Substitutions in an antibody Fv designed against a DUF1491 protein

Target, a DUF1491 domain-containing protein from Alphaproteobacteria: MSINSDFIVAAFIRETRKRFLDTYLIRRGDKSSGEIFLKLNNLDGFSKIYTYKKTKTSDPWEPYSSSDWEEEKVIKSKLNKIVNIDQDIWVIELDDKKGNSPNF

Starting Fv: VH: EVQLVESGPGLVKPSETLSLTCTVSRFSSRLNIVTWIRQPPGKGLEWIGGIDTKEWDSYSSWAKSRVTISVDTSKNQFSLKLSSVTAADTAVYYCARRGEDPETLGSGEYLWGQGTLVTVSS VL: DIQMTQSPSSLSASVGDRVTITCQSIKSNSGLRLGWYQQKPGKAPKLLIYEASNLQSGVPSRFSGSGSGTDFTLTISSLQPEDFATYYCAGEVNFPPLLTFGQGTKVEIK

Numbering is sequential along each chain. Antibody residues are marked VH or VL, and unmarked residues belong to the target. The site centers on the strand from Y24 to R27 and the loop residue R28. Around it lie helical residues, including I13, R17, K76, L79 and V83, and the acidic strand residues E93 and D95.

All structures and binding effects here are computed, and experiments would be needed to confirm them. Each variant is built on and compared with the working design, the best one so far.

(1) VL R33Q is predicted to destabilize the complex. In CDR-L1, VL R33 packs against R28 despite their like charges, whereas glutamine hardly reaches it. The hydrogen bond from VH S107 to R28 also disappears. The packing may be worth more than relief from repulsion, and the arginine stays.

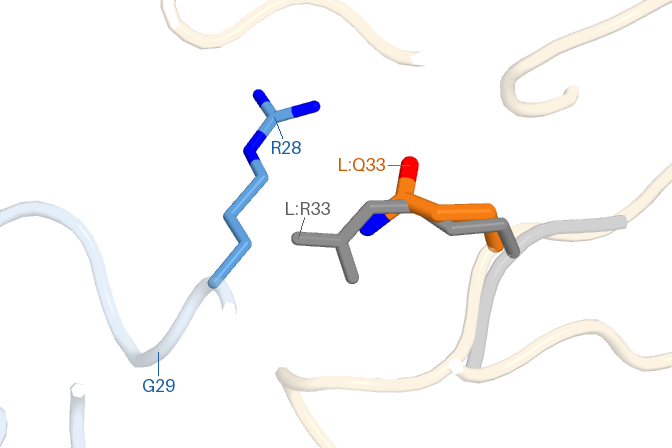
VL R33Q near R28 and G29, with the old side chain in gray, the new one in orange and target residues in blue. In every panel, a dashed line is a polar contact in that particular model; the discussion ignores those that don't recur across predictions.

(2) VH S29T/K54R is also predicted to be destabilizing and is dropped. Either residue at VH 29 only grazes Y24. In CDR-H2, VH K54 packs on Y24 and E93 and forms salt bridges with E93 and D95. Arginine keeps the E93 bridge but loses D95, shifting against I26 and near the positive K39. VH E100 also loses its bridge to R28. Poorer charge pairing is a plausible cause.

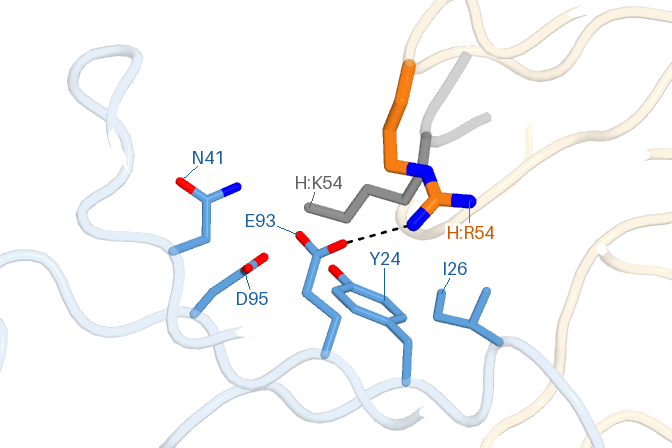
VH K54R with Y24, I26, N41, E93 and D95.

(3) VH D101E/VL N29E leaves predicted stability about the same. The CDR-H3 substitution gives up a marginal contact with L25. In CDR-L1, glutamate trades a hydrogen bond to Q87 for a salt bridge with R27, while VL K27 takes up bonding to Q87. These exchanges appear to balance, and neither substitution is kept.

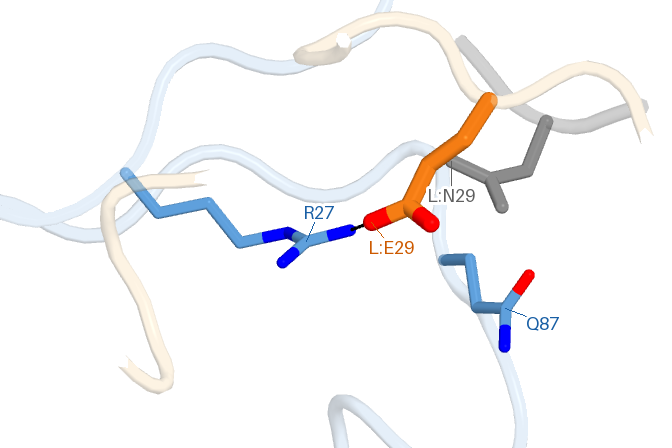
VL N29E with R27 and Q87.

(4) VH E55G is predicted to be roughly neutral. The CDR-H2 glutamate scarcely meets K76, whereas glycine hydrogen-bonds to it through the backbone. Elsewhere, VH E100, VH S107 and VL R33 lose contacts with R28, perhaps offsetting that gain. The working design is unchanged.

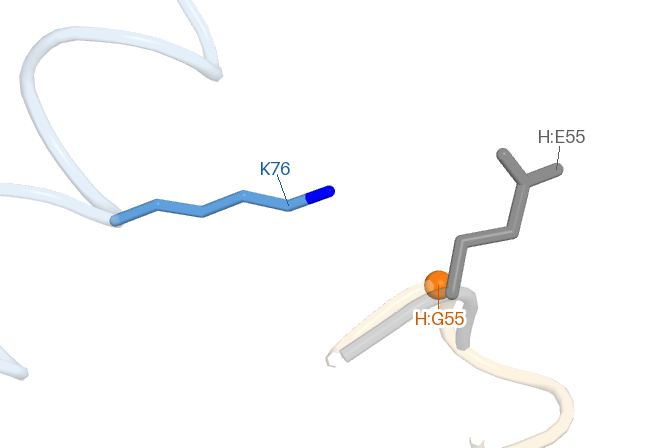
VH E55G beside K76.

(5) VH K54Q/VL F95Y is predicted to destabilize the complex severely and is discarded. No reliable binding arrangement emerges, so only the original contacts can be read. Glutamine lacks the charge that pairs with E93 and D95. Tyrosine adds a hydroxyl in CDR-L3, where VL F95 rests on I26, R27 and V83. Either could contribute.

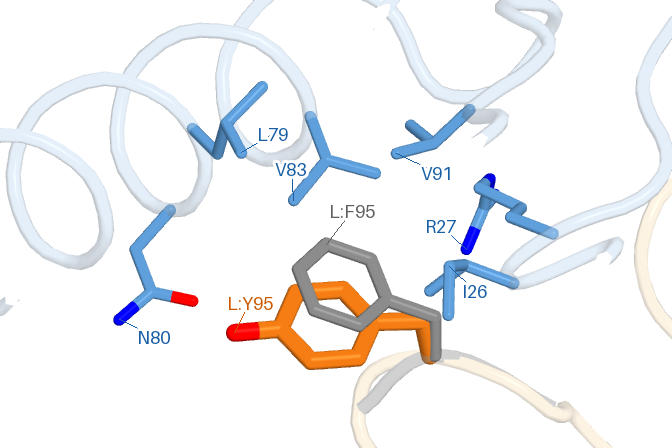
VL F95Y overlaid on the working design's pose, with I26, R27, L79, N80, V83 and V91.

(6) VH G99V/VL N94S is predicted to stabilize the complex and becomes the working design. In CDR-L3, asparagine only brushes I26 and R28, but the shorter serine hydrogen-bonds to the I26 backbone. VH 99 has no persistent target contact as either residue, although valine could restrict CDR-H3. VH D101 gains a salt bridge with R17 and VH L31 packs on Y24, while VH S107 loses its bond to R28. The benefit cannot be assigned to one substitution.

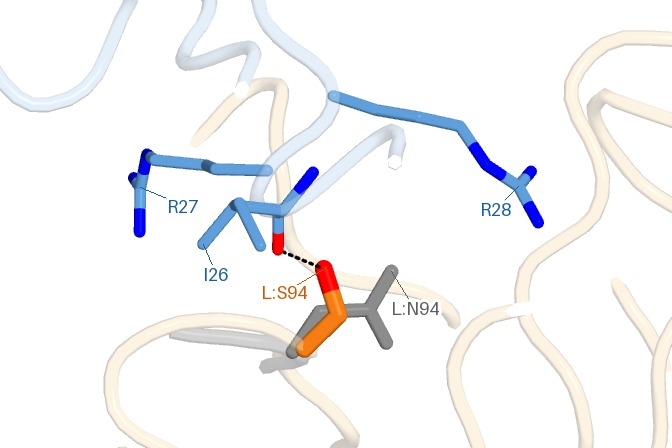
VL N94S with I26, R27 and R28.

(7) With VH E100Y/G106N, the complex is predicted to be destabilized. VH E100 packs on L25 and pairs with R28, while neither new CDR-H3 residue holds a target contact. VH L31 also leaves Y24. Uncompensated contact loss may be responsible, as may replacing a flexible glycine. The pair is dropped.

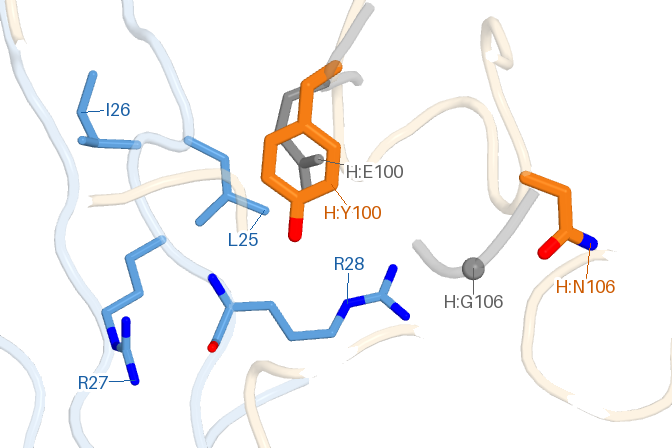
VH E100Y/G106N with L25, I26, R27 and R28.

(8) VH L31K/VL S30N is predicted to destabilize the complex and is not retained. In CDR-H1, lysine stays against I26 and bonds to its backbone, but loses the leucine's packing on Y24. VL N30 keeps the serine's hydrogen bond to D88 but gives up D30, and VL N29 loses a bond to R27. Placing a charge against nonpolar I26 may add to these losses.

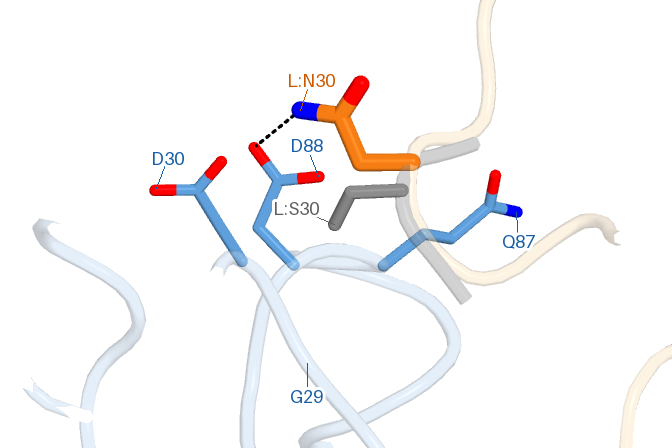
VL S30N with G29, D30, Q87 and D88.

(9) Little change in stability is predicted for VH R30L/VL K27H. Leucine in CDR-H1 removes a like-charge approach to R17, but also most of the packing on it. VL H27 loses a faint contact with Q87, and VH D101 exchanges its R17 salt bridge for a backbone bond to R28. Reduced repulsion may be offset by reduced contact, and the working design stands.

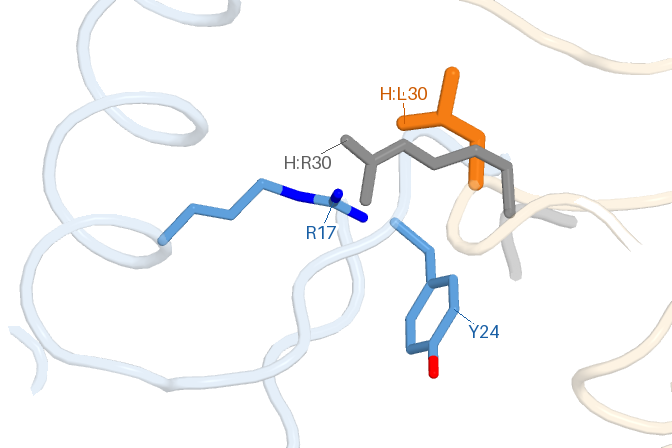
VH R30L with R17 and Y24.

(10) VH E100W/VL F95M is likewise predicted to be about neutral and is not adopted. Tryptophan forfeits the R28 salt bridge but packs on I13, Y24 and L25. Methionine preserves the phenylalanine's contacts, including a backbone bond to R27, and also reaches L79 and V91. The VH E100 bridge thus seems dispensable when other packing is added.

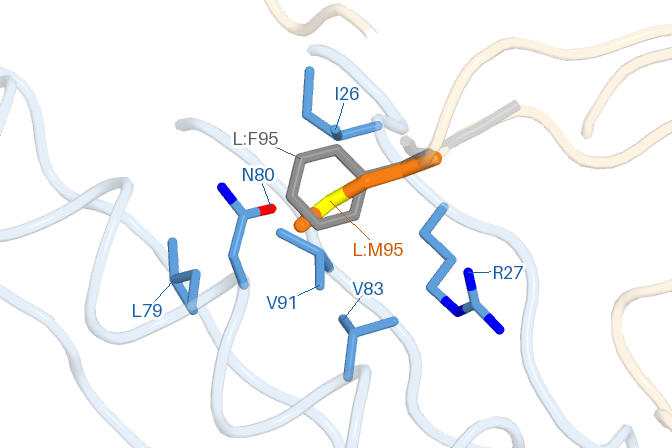
VL F95M with I26, R27, L79, N80, V83 and V91.

(11) VH T104K/L105Y has no clear effect on predicted stability. Neither original CDR-H3 residue has a lasting contact in the working design. Lysine just reaches R28 and tyrosine packs on K31, but the salt bridges from VH D101 to R17 and VL E51 to R28 are lost. The gains and losses seem to cancel, and the pair is set aside.

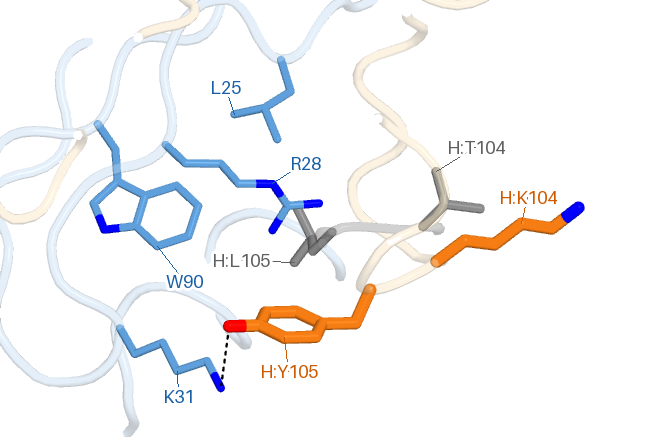
VH T104K/L105Y with L25, R28, K31 and W90.

(12) VH K54S is predicted to destabilize the complex greatly, and the lysine is retained. The variant has no dependable modelled pose. Serine offers neither the length to pack on Y24 nor the charge to pair with E93 and D95. As a single substitution, it points to VH K54 as an anchor and suggests that losing this lysine could alone explain variant 5.

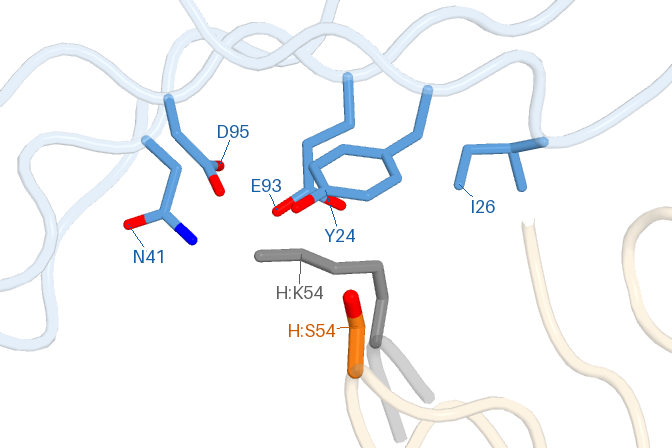
VH K54S overlaid on the working design's pose, with Y24, I26, N41, E93 and D95.

(13) VH W56Y is predicted to stabilize the complex and is carried forward. The CDR-H2 tryptophan packs on I26, K76 and L79. Tyrosine gives up L79 but keeps the others and adds hydrogen bonds to K39 and E93. Its hydroxyl appears to suit this charged border of a nonpolar surface. The predicted gain comes despite lost salt bridges from VH E100 to R28 and VH D101 to R17.

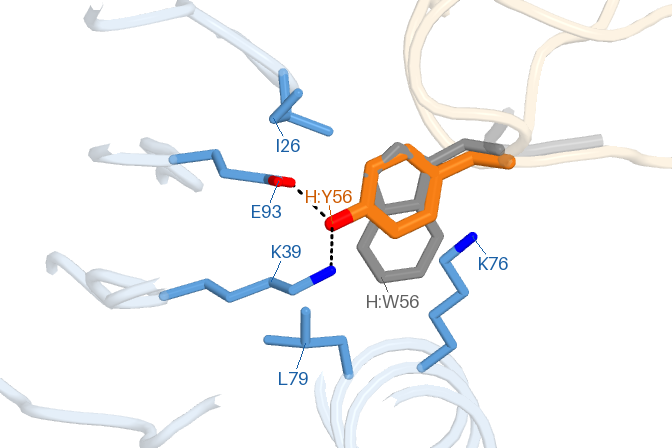
VH W56Y with I26, K39, K76, L79 and E93.

(14) A large destabilization is predicted for VH L31E/G106H, which is discarded. Glutamate packs on I26 as leucine does, histidine gains a backbone bond to R28, and the VH E100 salt bridge returns. These contacts do not explain the result. Burying a carboxylate against I26 or losing glycine's backbone freedom could be costly, consistent with variants 8 and 7, respectively.

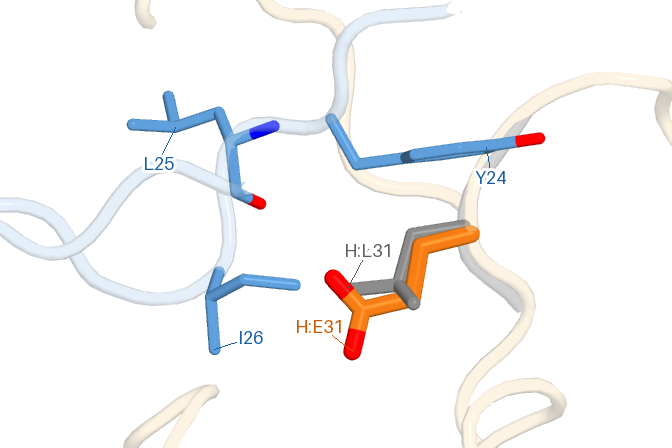
VH L31E with Y24, L25 and I26.

(15) VH R30Y/VL F95L is predicted to stabilize the complex and becomes the working design. Tyrosine packs on R17 without the arginine's repulsion, and neighboring VH S29 gains hydrogen bonds to R17. VL L95 keeps the packing on I26 and R27 and the backbone bond to R27, while exchanging L79, N80 and V83 for V91. An aromatic ring may engage R17 better than the leucine of variant 9, though neither substitution is tested alone.

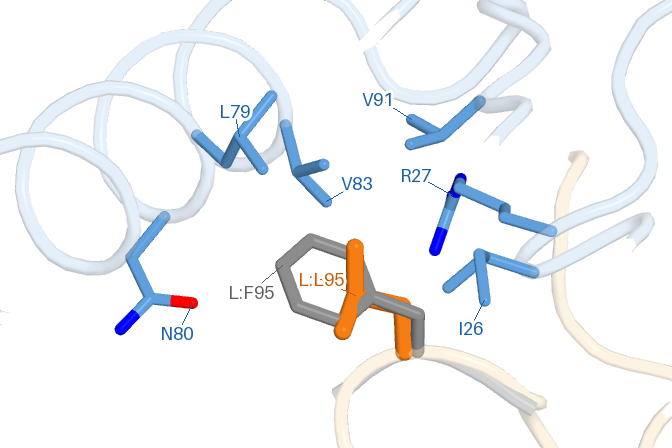
VL F95L with I26, R27, L79, N80, V83 and V91.

(16) VH P102M is predicted to be strongly destabilizing, so proline stays. Methionine retains the packing on I13 and L25 and extends to D6, A10 and W90. However, VH E103 loses its salt bridge with R14, VH T104 loses a hydrogen bond to R28, and VL R33 approaches that like-charged residue. Proline probably holds CDR-H3 in a shape that matters more than the extra packing.

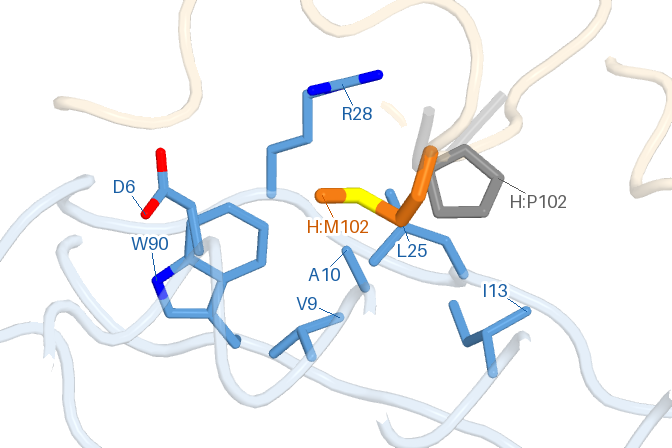
VH P102M with D6, V9, A10, I13, L25, R28 and W90.

(17) VL S28R is predicted to destabilize the complex and is dropped. The CDR-L1 serine lies at the fringe near Q87, and arginine only skims Q87 and D88 without forming a salt bridge. VH T104 and VH G106 lose hydrogen bonds to R28, suggesting an indirect effect on CDR-H3.

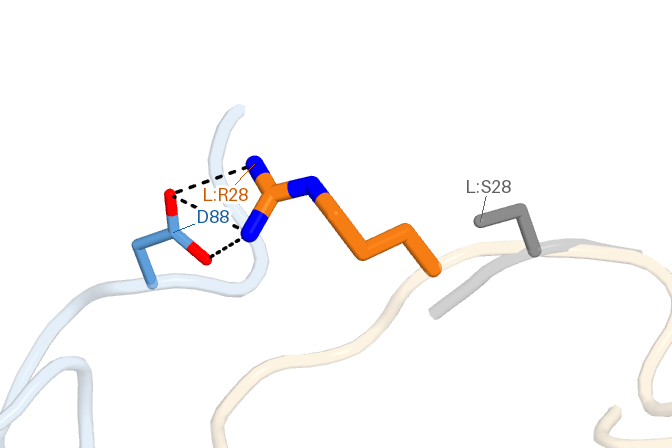
VL S28R beside D88.

(18) VH K54Y/Y56E is predicted to destabilize the complex sharply and is not kept. No convincing pose is obtained. The pair removes both the lysine that bridges E93 and D95 and the tyrosine that bonds to K39 and E93, and it may bring a negative charge near E93. The result agrees with the other substitutions at VH 54.

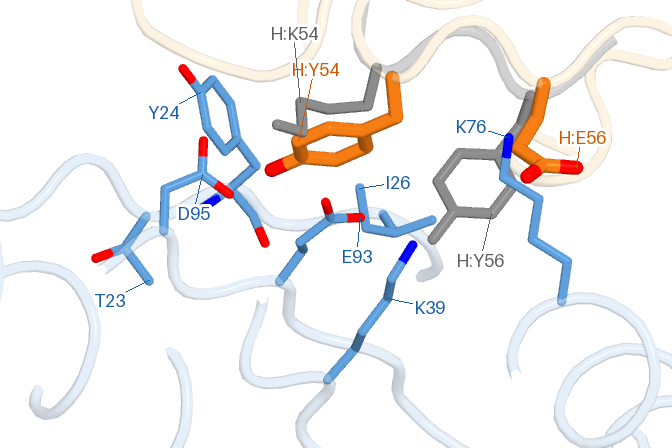
VH K54Y/Y56E overlaid on the working design's pose, with T23, Y24, I26, K39, K76, E93 and D95.

The best design is variant 15, which carries VH R30Y/W56Y/G99V and VL N94S/F95L. Its interface is modelled with confidence, and its complex is predicted to be far more stable than the starting one.

Final Fv: VH: EVQLVESGPGLVKPSETLSLTCTVSRFSSYLNIVTWIRQPPGKGLEWIGGIDTKEYDSYSSWAKSRVTISVDTSKNQFSLKLSSVTAADTAVYYCARRVEDPETLGSGEYLWGQGTLVTVSS VL: DIQMTQSPSSLSASVGDRVTITCQSIKSNSGLRLGWYQQKPGKAPKLLIYEASNLQSGVPSRFSGSGSGTDFTLTISSLQPEDFATYYCAGEVSLPPLLTFGQGTKVEIK

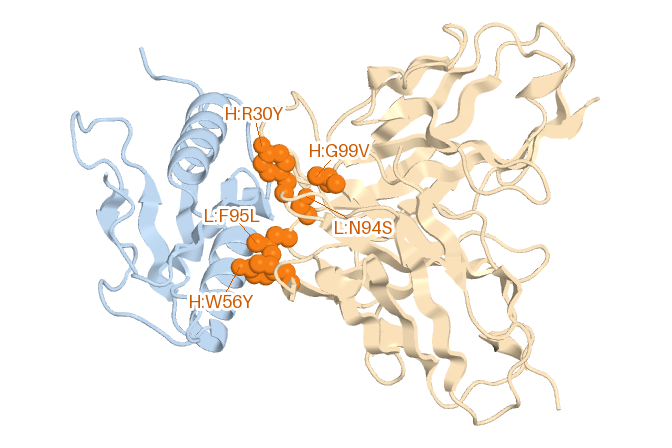
The final complex, with the target in pale blue, the Fv in pale orange and side chains that differ from the start as orange spheres.

For this target, the predictions favor lysine at VH 54 to pair with E93 and D95, and tyrosine at VH 56 to pack on I26 and K76 while bonding to K39 and E93. They favor nonpolar side chains around I26, with leucine at VH 31 and VL 95. Proline at VH 102 sits against I13 and L25, in a loop that reaches R14 through VH E103 and R28 through VH E100 and backbone hydrogen bonds. Tyrosine at VH 30 against R17, valine at VH 99 and serine at VL 94 are also favored, although these, like VL L95, arrive only in paired substitutions.

The predictions argue against replacing VH K54, even with arginine, exchanging VH P102 for a longer, flexible residue, or introducing VL R33Q or VL S28R. On evidence from pairs, they also disfavor charge at VH 31 and side chains at VH G106. Added contacts alone are a poor guide to predicted stability, particularly when existing bonds to R28 are disturbed.